The target is the tellurite resistance protein TehB homolog from Gammaproteobacteria.

Target sequence: MSVTHASTVTPAALITEFAWPNSCFDGLKVLDLACGSGRNGLWFLAQGAEVTFIDRDLSAMSHMEHINAHKYQWDLEAEAAPSLPIEQYDIVLVFNYLHRPLWPQIISAVKATGVIVYETFTAQQAQIGRPRNPDFLLTENELKSVFANWQSLHYFEGQLCDPQSTSISYKAQLIARKPKT

Starting minibinder: GLGLPPNQLIKLQTQLFAKYKRETGLSIEEIVQIIAKELELTERQTGLFREYAKQQAEIAELEAAGKLHSLNERKAIEEEAKARGETVDFNN

Here is the predicted structure of the unmutated complex.
Amino acid sequence: MSVTHASTVTPAALITEFAWPNSCFDGLKVLDLACGSGRNGLWFLAQGAEVTFIDRDLSAMSHMEHINAHKYQWDLEAEAAPSLPIEQYDIVLVFNYLHRPLWPQIISAVKATGVIVYETFTAQQAQIGRPRNPDFLLTENELKSVFANWQSLHYFEGQLCDPQSTSISYKAQLIARKPKT
Amino acid sequence: GLGLPPNQLIKLQTQLFAKYKRETGLSIEEIVQIIAKELELTERQTGLFREYAKQQAEIAELEAAGKLHSLNERKAIEEEAKARGETVDFNN
């Protein structure tokens, strides 16, 4: 059983502890969706990936600039929002963000054989804190079901403890590879 | 470079950065240059590490100020404030 820890300051343990088959990330395209501070996309950027950061508020990243970093302040939940590009990303990261109407675009944005890394809160979280709104909370096995036809590389659902802050959360974690077809 | 796989290299860079930050009063750039020399980083690797170190410092400052929130967390905080008849400024 892999022990995974939730953190809001450092790159997520789900990312740093996964046995990536890549010897490097040069030439790979990564999307950090609803990126906030960009903590997760930065991990890939530091290893040579081309990273796109999208959030409706990029103030936490206002001073970060690099030729391989592409920042877009978009509200993807707005009716007039730009669509995510189709089949552009080798890796898509979605952390602490749930907007179910966006799922078809997120799925479409991953290249064939590309990977999604998805971690966000489940319903038990409402018993201990934020978020409490069911619209922001996965139901039991929901994330697994959405990606059922992808190759599952990692799945966990349950209680996580952040070793730095000792805070507890309830989350689902998925790493999955999109089929070739 | 030393020929390490990228995930091992970033781990070592991060460990050394934390060590020097704890043990010295040096600036981020000074620490990055020391590590780049010790690990024989290329100019490209050094530039990537510099941006990583700078943003990690910004993240730490935002966390200490209580300003580090995910998008759904920001939405939840806004919902709670709206129920109280208030507004939220995440930049304060």

All structures and binding changes here are computed predictions, not laboratory measurements.

Q: Binder Asn72 rests against target Tyr97 and Phe136 and hydrogen-bonds to the Leu98 backbone, while binder Glu78 forms a salt bridge with target Arg56. What does p.Asn72Leu + p.Glu78Asp do?

A: The modelled interface deteriorates sharply, leaving no reliable pose, so the start remains the working design. Leucine's side chain cannot hydrogen-bond and aspartate has less reach; either could be responsible.

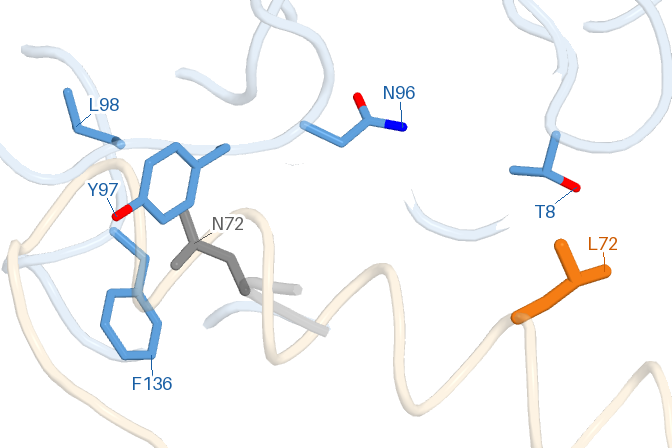
Replacement p.Asn72Leu overlaid on the earlier pose, with the old side chain gray, the new orange, and target residues including Tyr97, Leu98 and Phe136 blue. Here and below, any dashes link polar atoms that lie close in one sampled model; the text follows the consensus of the predictions, so the two can differ.

Q: Binder Pro6 touches target Ser23, Cys24 and Gln47, and binder Glu63 touches target Val9. How does p.Pro6Gln + p.Glu63Trp fare?

A: A large deterioration rules it out. The binder cannot be placed with confidence, perhaps because glutamine fits less compactly or tryptophan is too bulky.

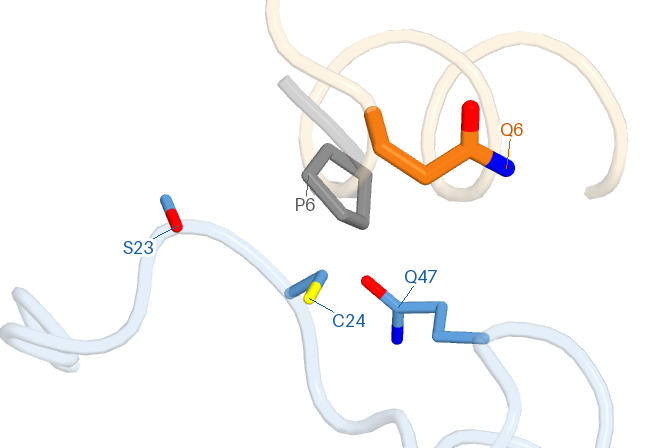
Replacement p.Pro6Gln on the earlier pose, near target Ser23, Cys24 and Gln47.

Q: Binder Arg44 pairs with target Asp26 and hydrogen-bonds to the Gly48 backbone. What follows from p.Arg44His?

A: The modelled interface holds about level, and the working design keeps arginine. Histidine makes no lasting target contact, suggesting that this salt bridge contributes little.

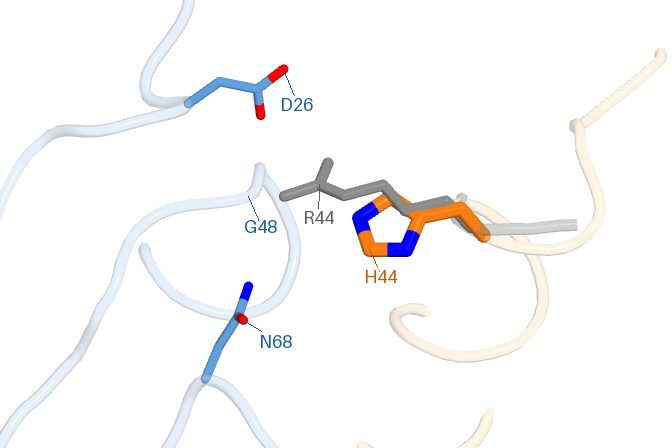
Replacement p.Arg44His with target Asp26, Gly48 and Asn68.

Q: Binder Leu48, in helix 3, meets target Leu45, Ala46 and His66, and binder Pro6 adjoins target Ser23. What about p.Pro6Arg + p.Leu48Arg?

A: The modelled interface deteriorates greatly, and both are dropped. No dependable pose emerges; long, charged side chains may suit these largely uncharged patches poorly.

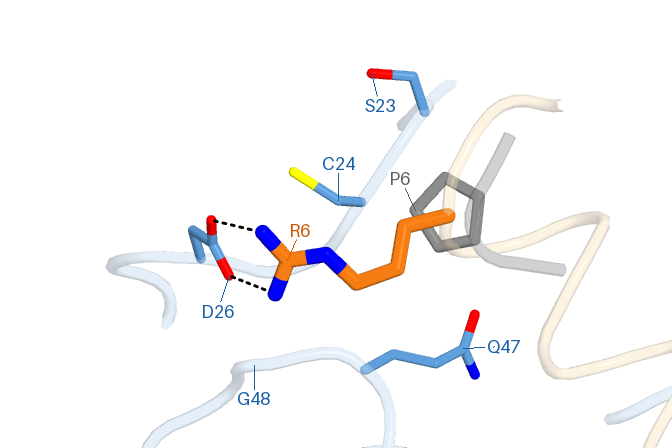
Replacement p.Pro6Arg beside target Ser23, Cys24 and Gln47.

Q: Binder Asn72 bonds to the backbone of target Leu98, and binder loop residue Asn91 to target Ser59. What comes of p.Asn72Phe + p.Asn91Gln?

A: The pair is set aside after a steep deterioration that leaves the pose uncertain. Both rounds placing a hydrophobic residue at 72 suggest that its hydrogen bond matters, though neither isolates it.

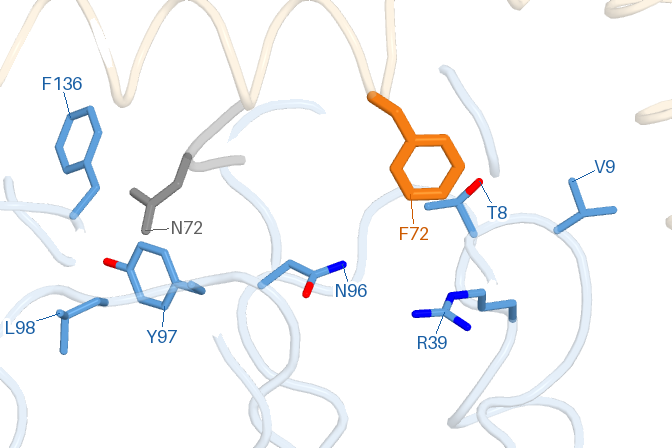
Replacement p.Asn72Phe on the earlier pose, near target Tyr97, Leu98 and Phe136.

Q: Binder Tyr52 covers target Leu42 and Ala46, and binder Ile77 leans on target Arg130. How does the interface respond to p.Tyr52Leu + p.Ile77Glu?

A: It deteriorates severely in the model, so the working design stands. Without a trustworthy pose, losing the broad aromatic ring is only one possible cause.

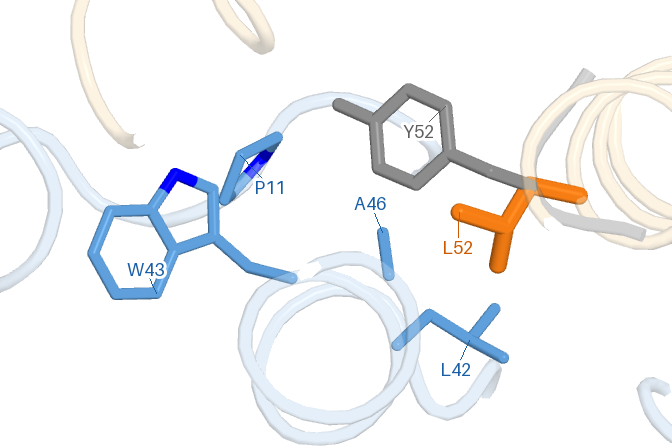
Replacement p.Tyr52Leu among target Pro11, Leu42, Trp43 and Ala46.

Q: In binder helix 4, Leu71 contacts target Ala34, Arg56 and Tyr97, while Ile77 meets target Arg130. What does p.Leu71Lys + p.Ile77Thr bring?

A: The modelled interface deteriorates heavily, and neither is kept. Placement is unreliable, but burying lysine's charge where leucine sat would plausibly be costly.

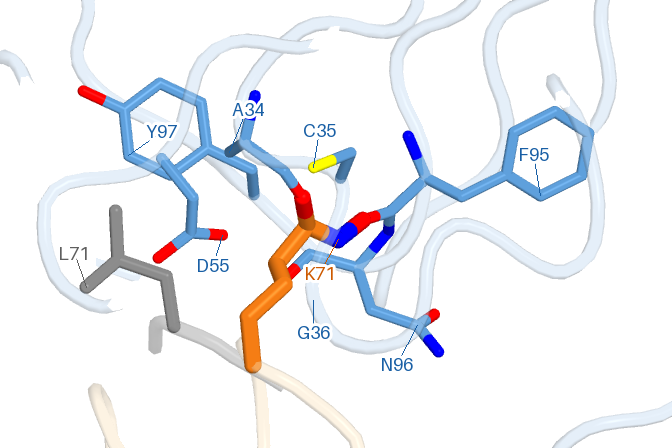
Replacement p.Leu71Lys with target Ala34, Asp55 and Tyr97.

Q: Binder Glu73 has no stable target partner, and binder Ala76 touches target Arg130. What happens with p.Glu73Ser + p.Ala76Glu?

A: The modelled interface improves, and both enter the working design. Glu76 forms a salt bridge with target Arg130, hydrogen-bonds to the Arg132 and Asn133 backbones, and lies along Pro131 and Phe136. Ser73 only grazes that loop, and binder Leu71 loses target Arg56. Glutamate seems well matched to a basic loop, although removing Glu73 may also help.

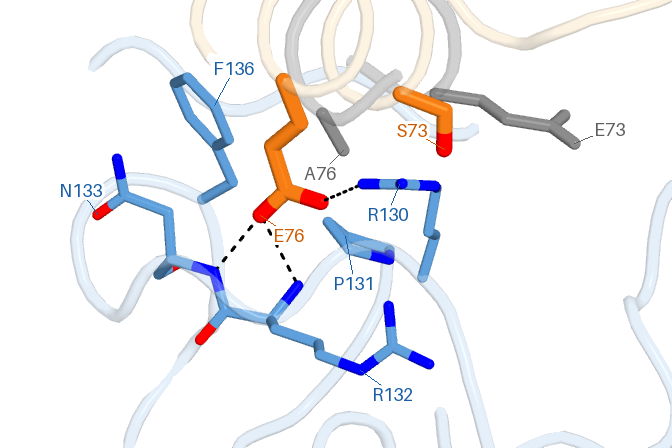
Replacements p.Glu73Ser + p.Ala76Glu beside target Arg130 through Asn133 and Phe136.

Q: In the binder's loops, Leu68 touches target Thr8, while Val88 makes no persistent contact. Where does p.Leu68Ile + p.Val88Glu lead?

A: To a large deterioration, so neither carries forward. No convincing pose results, and the earlier contacts do not explain why.

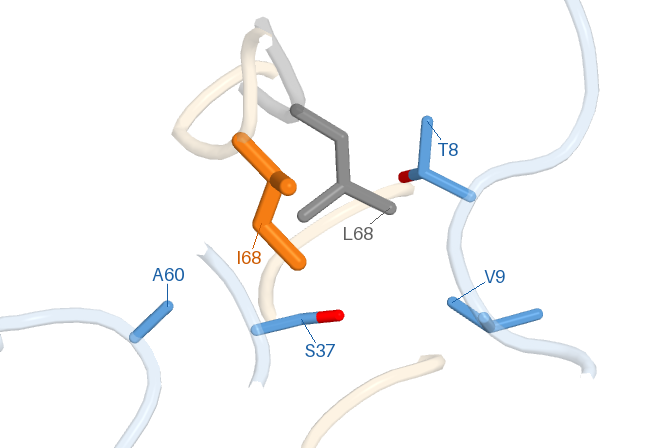
Replacement p.Leu68Ile near target Thr8, Val9, Ser37 and Ala60.

Q: Binder Leu48 now sits against target Ala46 and His66, and binder Asn91 still bonds to target Ser59. What is the effect of p.Leu48Tyr + p.Asn91Leu?

A: The modelled interface deteriorates sharply, and the pair is discarded. Tyr48 adds target Leu45, Gly48 and a hydrogen bond to Asn68, while Leu91 touches Ser59 without bonding. That lost bond or tyrosine's bulk may outweigh the additions.

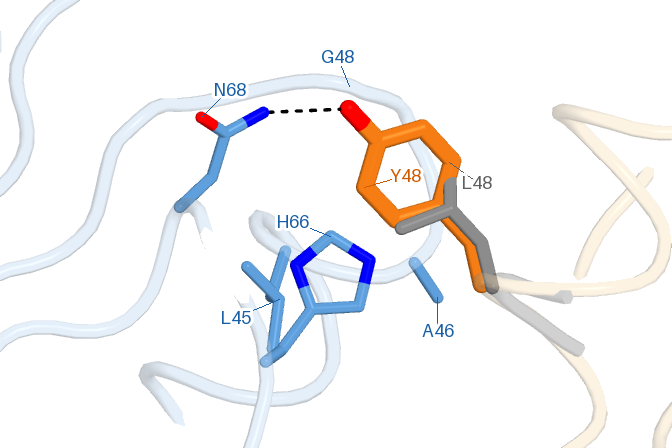
Replacement p.Leu48Tyr with target Leu45, Ala46, His66 and Asn68.

Q: Binder Glu51, in helix 3, only brushes target Glu65 and His66. What does p.Glu51Leu change?

A: The modelled interface improves, and Leu51 joins the working design. It nestles against target Leu45, Met64 and His66. Elsewhere, binder Glu58 gains a hydrogen bond to target His63, and binder Lys75 loses target Arg56. This lone replacement probably helps by covering a nonpolar patch and removing a negative charge near Glu65.

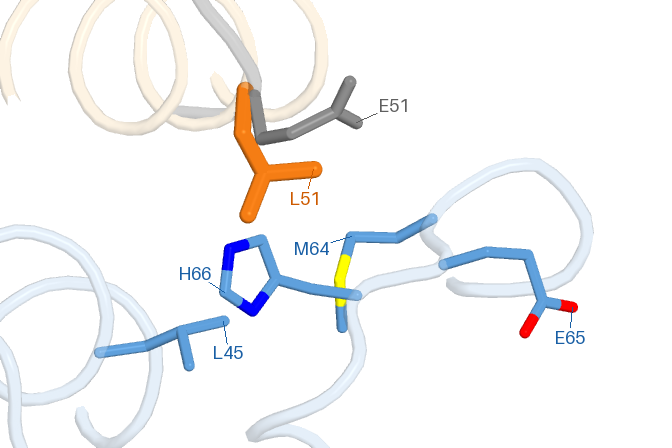
Replacement p.Glu51Leu among target Leu45, Met64, Glu65 and His66.

Q: Binder Ser70 touches target Asn96, and binder Glu76 engages the target loop from Arg130 to Asn133. How does p.Ser70Phe + p.Glu76Ala compare?

A: The modelled interface is essentially unchanged, so Ser70 and Glu76 stay. Ala76 retains only target Phe136, while Phe70 reaches target His5, Phe121 and Arg130 and bonds through its backbone to Asn96. A gain may offset a loss, or Glu76 may matter less than its contacts suggest.

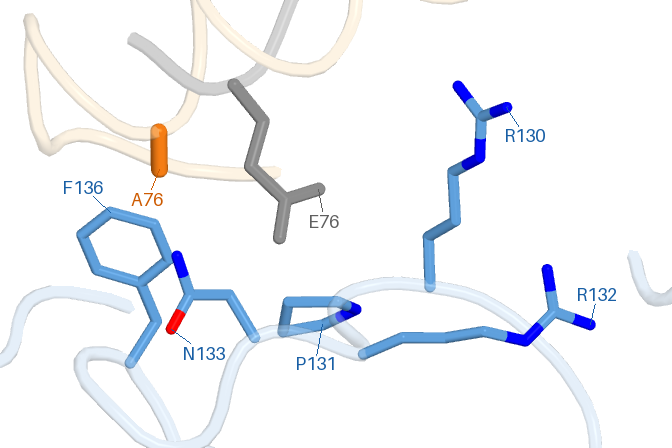
Replacement p.Glu76Ala beside target Arg130 through Asn133 and Phe136.

Q: Binder Leu48 contacts target Ala46 and His66, and binder Leu71 contacts target Ala34 and Tyr97. What results from p.Leu48Tyr + p.Leu71Phe?

A: The modelled interface deteriorates, and both leucines remain. Tyr48 again bonds to target Asn68, and Phe71 adds target Arg56 and Glu77. The extra contacts do not explain the decline, though both rounds with Tyr48 fare poorly.

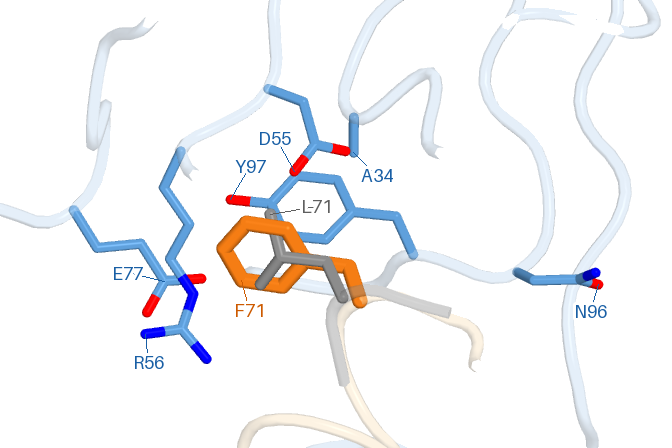
Replacement p.Leu71Phe with target Ala34, Arg56, Glu77 and Tyr97.

Q: Binder Arg44 pairs with target Asp26, and binder Glu63 rests on target Val9. What about p.Arg44Met + p.Glu63Arg?

A: The deterioration is severe, with no credible pose, and the working design stays. Since histidine is tolerated at 44, the charge reversal at 63 is the likelier cause.

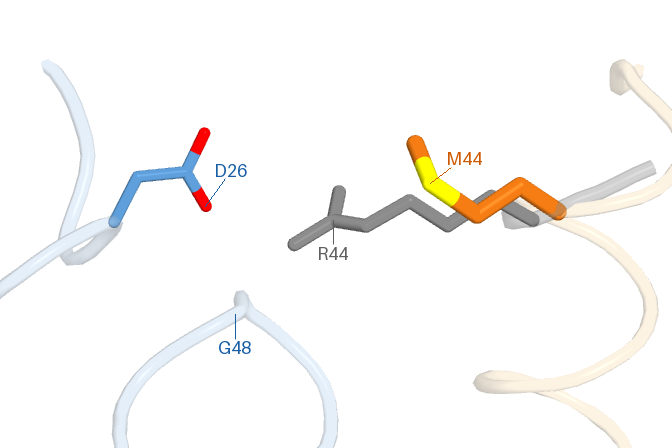
Replacement p.Arg44Met on the earlier pose, near target Asp26 and Gly48.

Q: In binder helix 1, Pro6 touches target Ser23, Cys24 and Gln47, and the backbone of binder Asn7 bonds to Gln47. What does p.Pro6Ala + p.Asn7Pro do?

A: The modelled interface improves, and the working design takes both. Ala6 makes a backbone-to-backbone hydrogen bond with target Ser23 and touches Phe25 and Gln47, while Pro7 lies against target Phe25 and Trp43. Shifting the proline plausibly frees a backbone NH at 6 and offers the aromatic residues a nonpolar ring.

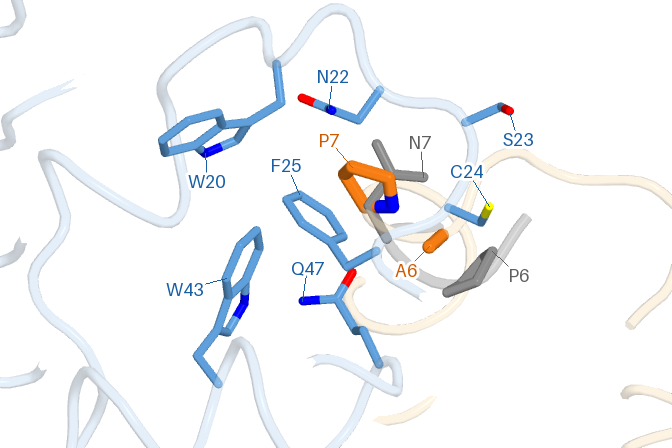
Replacements p.Pro6Ala + p.Asn7Pro with target Ser23, Phe25, Trp43 and Gln47.

Q: Binder Ala6 meets target Ser23, Phe25 and Gln47, and binder Leu62 meets target Ala60. How does p.Ala6Leu + p.Leu62Phe turn out?

A: The modelled interface deteriorates, so neither is adopted. Leu6 keeps the backbone bond, but it and binder Pro7 lose target Phe25. Phe62 adds target Ser59, while binder Glu58 loses target His63. The larger side chains may displace their neighbours.

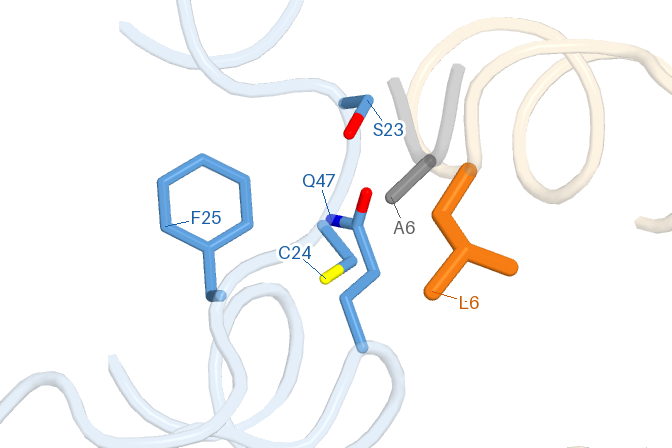
Replacement p.Ala6Leu near target Ser23, Cys24, Phe25 and Gln47.

The best design carries p.Pro6Ala + p.Asn7Pro + p.Glu51Leu + p.Glu73Ser + p.Ala76Glu, and its confidently modelled interface ranks far above the start.

Final sequence: GLGLPAPQLIKLQTQLFAKYKRETGLSIEEIVQIIAKELELTERQTGLFRLYAKQQAEIAELEAAGKLHSLNSRKEIEEEAKARGETVDFNN

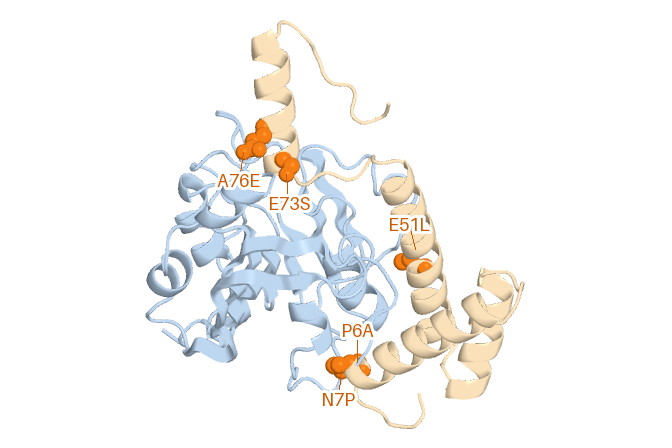
The final complex, with the target pale blue, the binder pale orange, and side chains differing from the start as orange spheres.

Against this target, the predictions favor compact residues at the start of binder helix 1: alanine at 6, with its backbone free to bond to target Ser23, and proline at 7 against target Phe25 and Trp43. In helix 3 they favor leucines at 48 and 51 and tyrosine at 52, covering target Leu42, Leu45, Ala46 and Met64, with Leu51 the only improvement isolated. In helix 4 they favor leucine at 71, asparagine at 72 for the target's Leu98 backbone, and complementary charges: binder Arg74 and Lys75 face target Asp55 and Glu77, binder Glu78 faces target Arg56, and binder Glu76 and Glu80 face target Arg130.

The salt bridge from binder position 44 looks dispensable. On the evidence of paired replacements, the predictions disfavor larger residues at 6, tyrosine or arginine at 48, leucine at 52, tryptophan or arginine at 63, lysine or phenylalanine at 71, and hydrophobic residues at 72.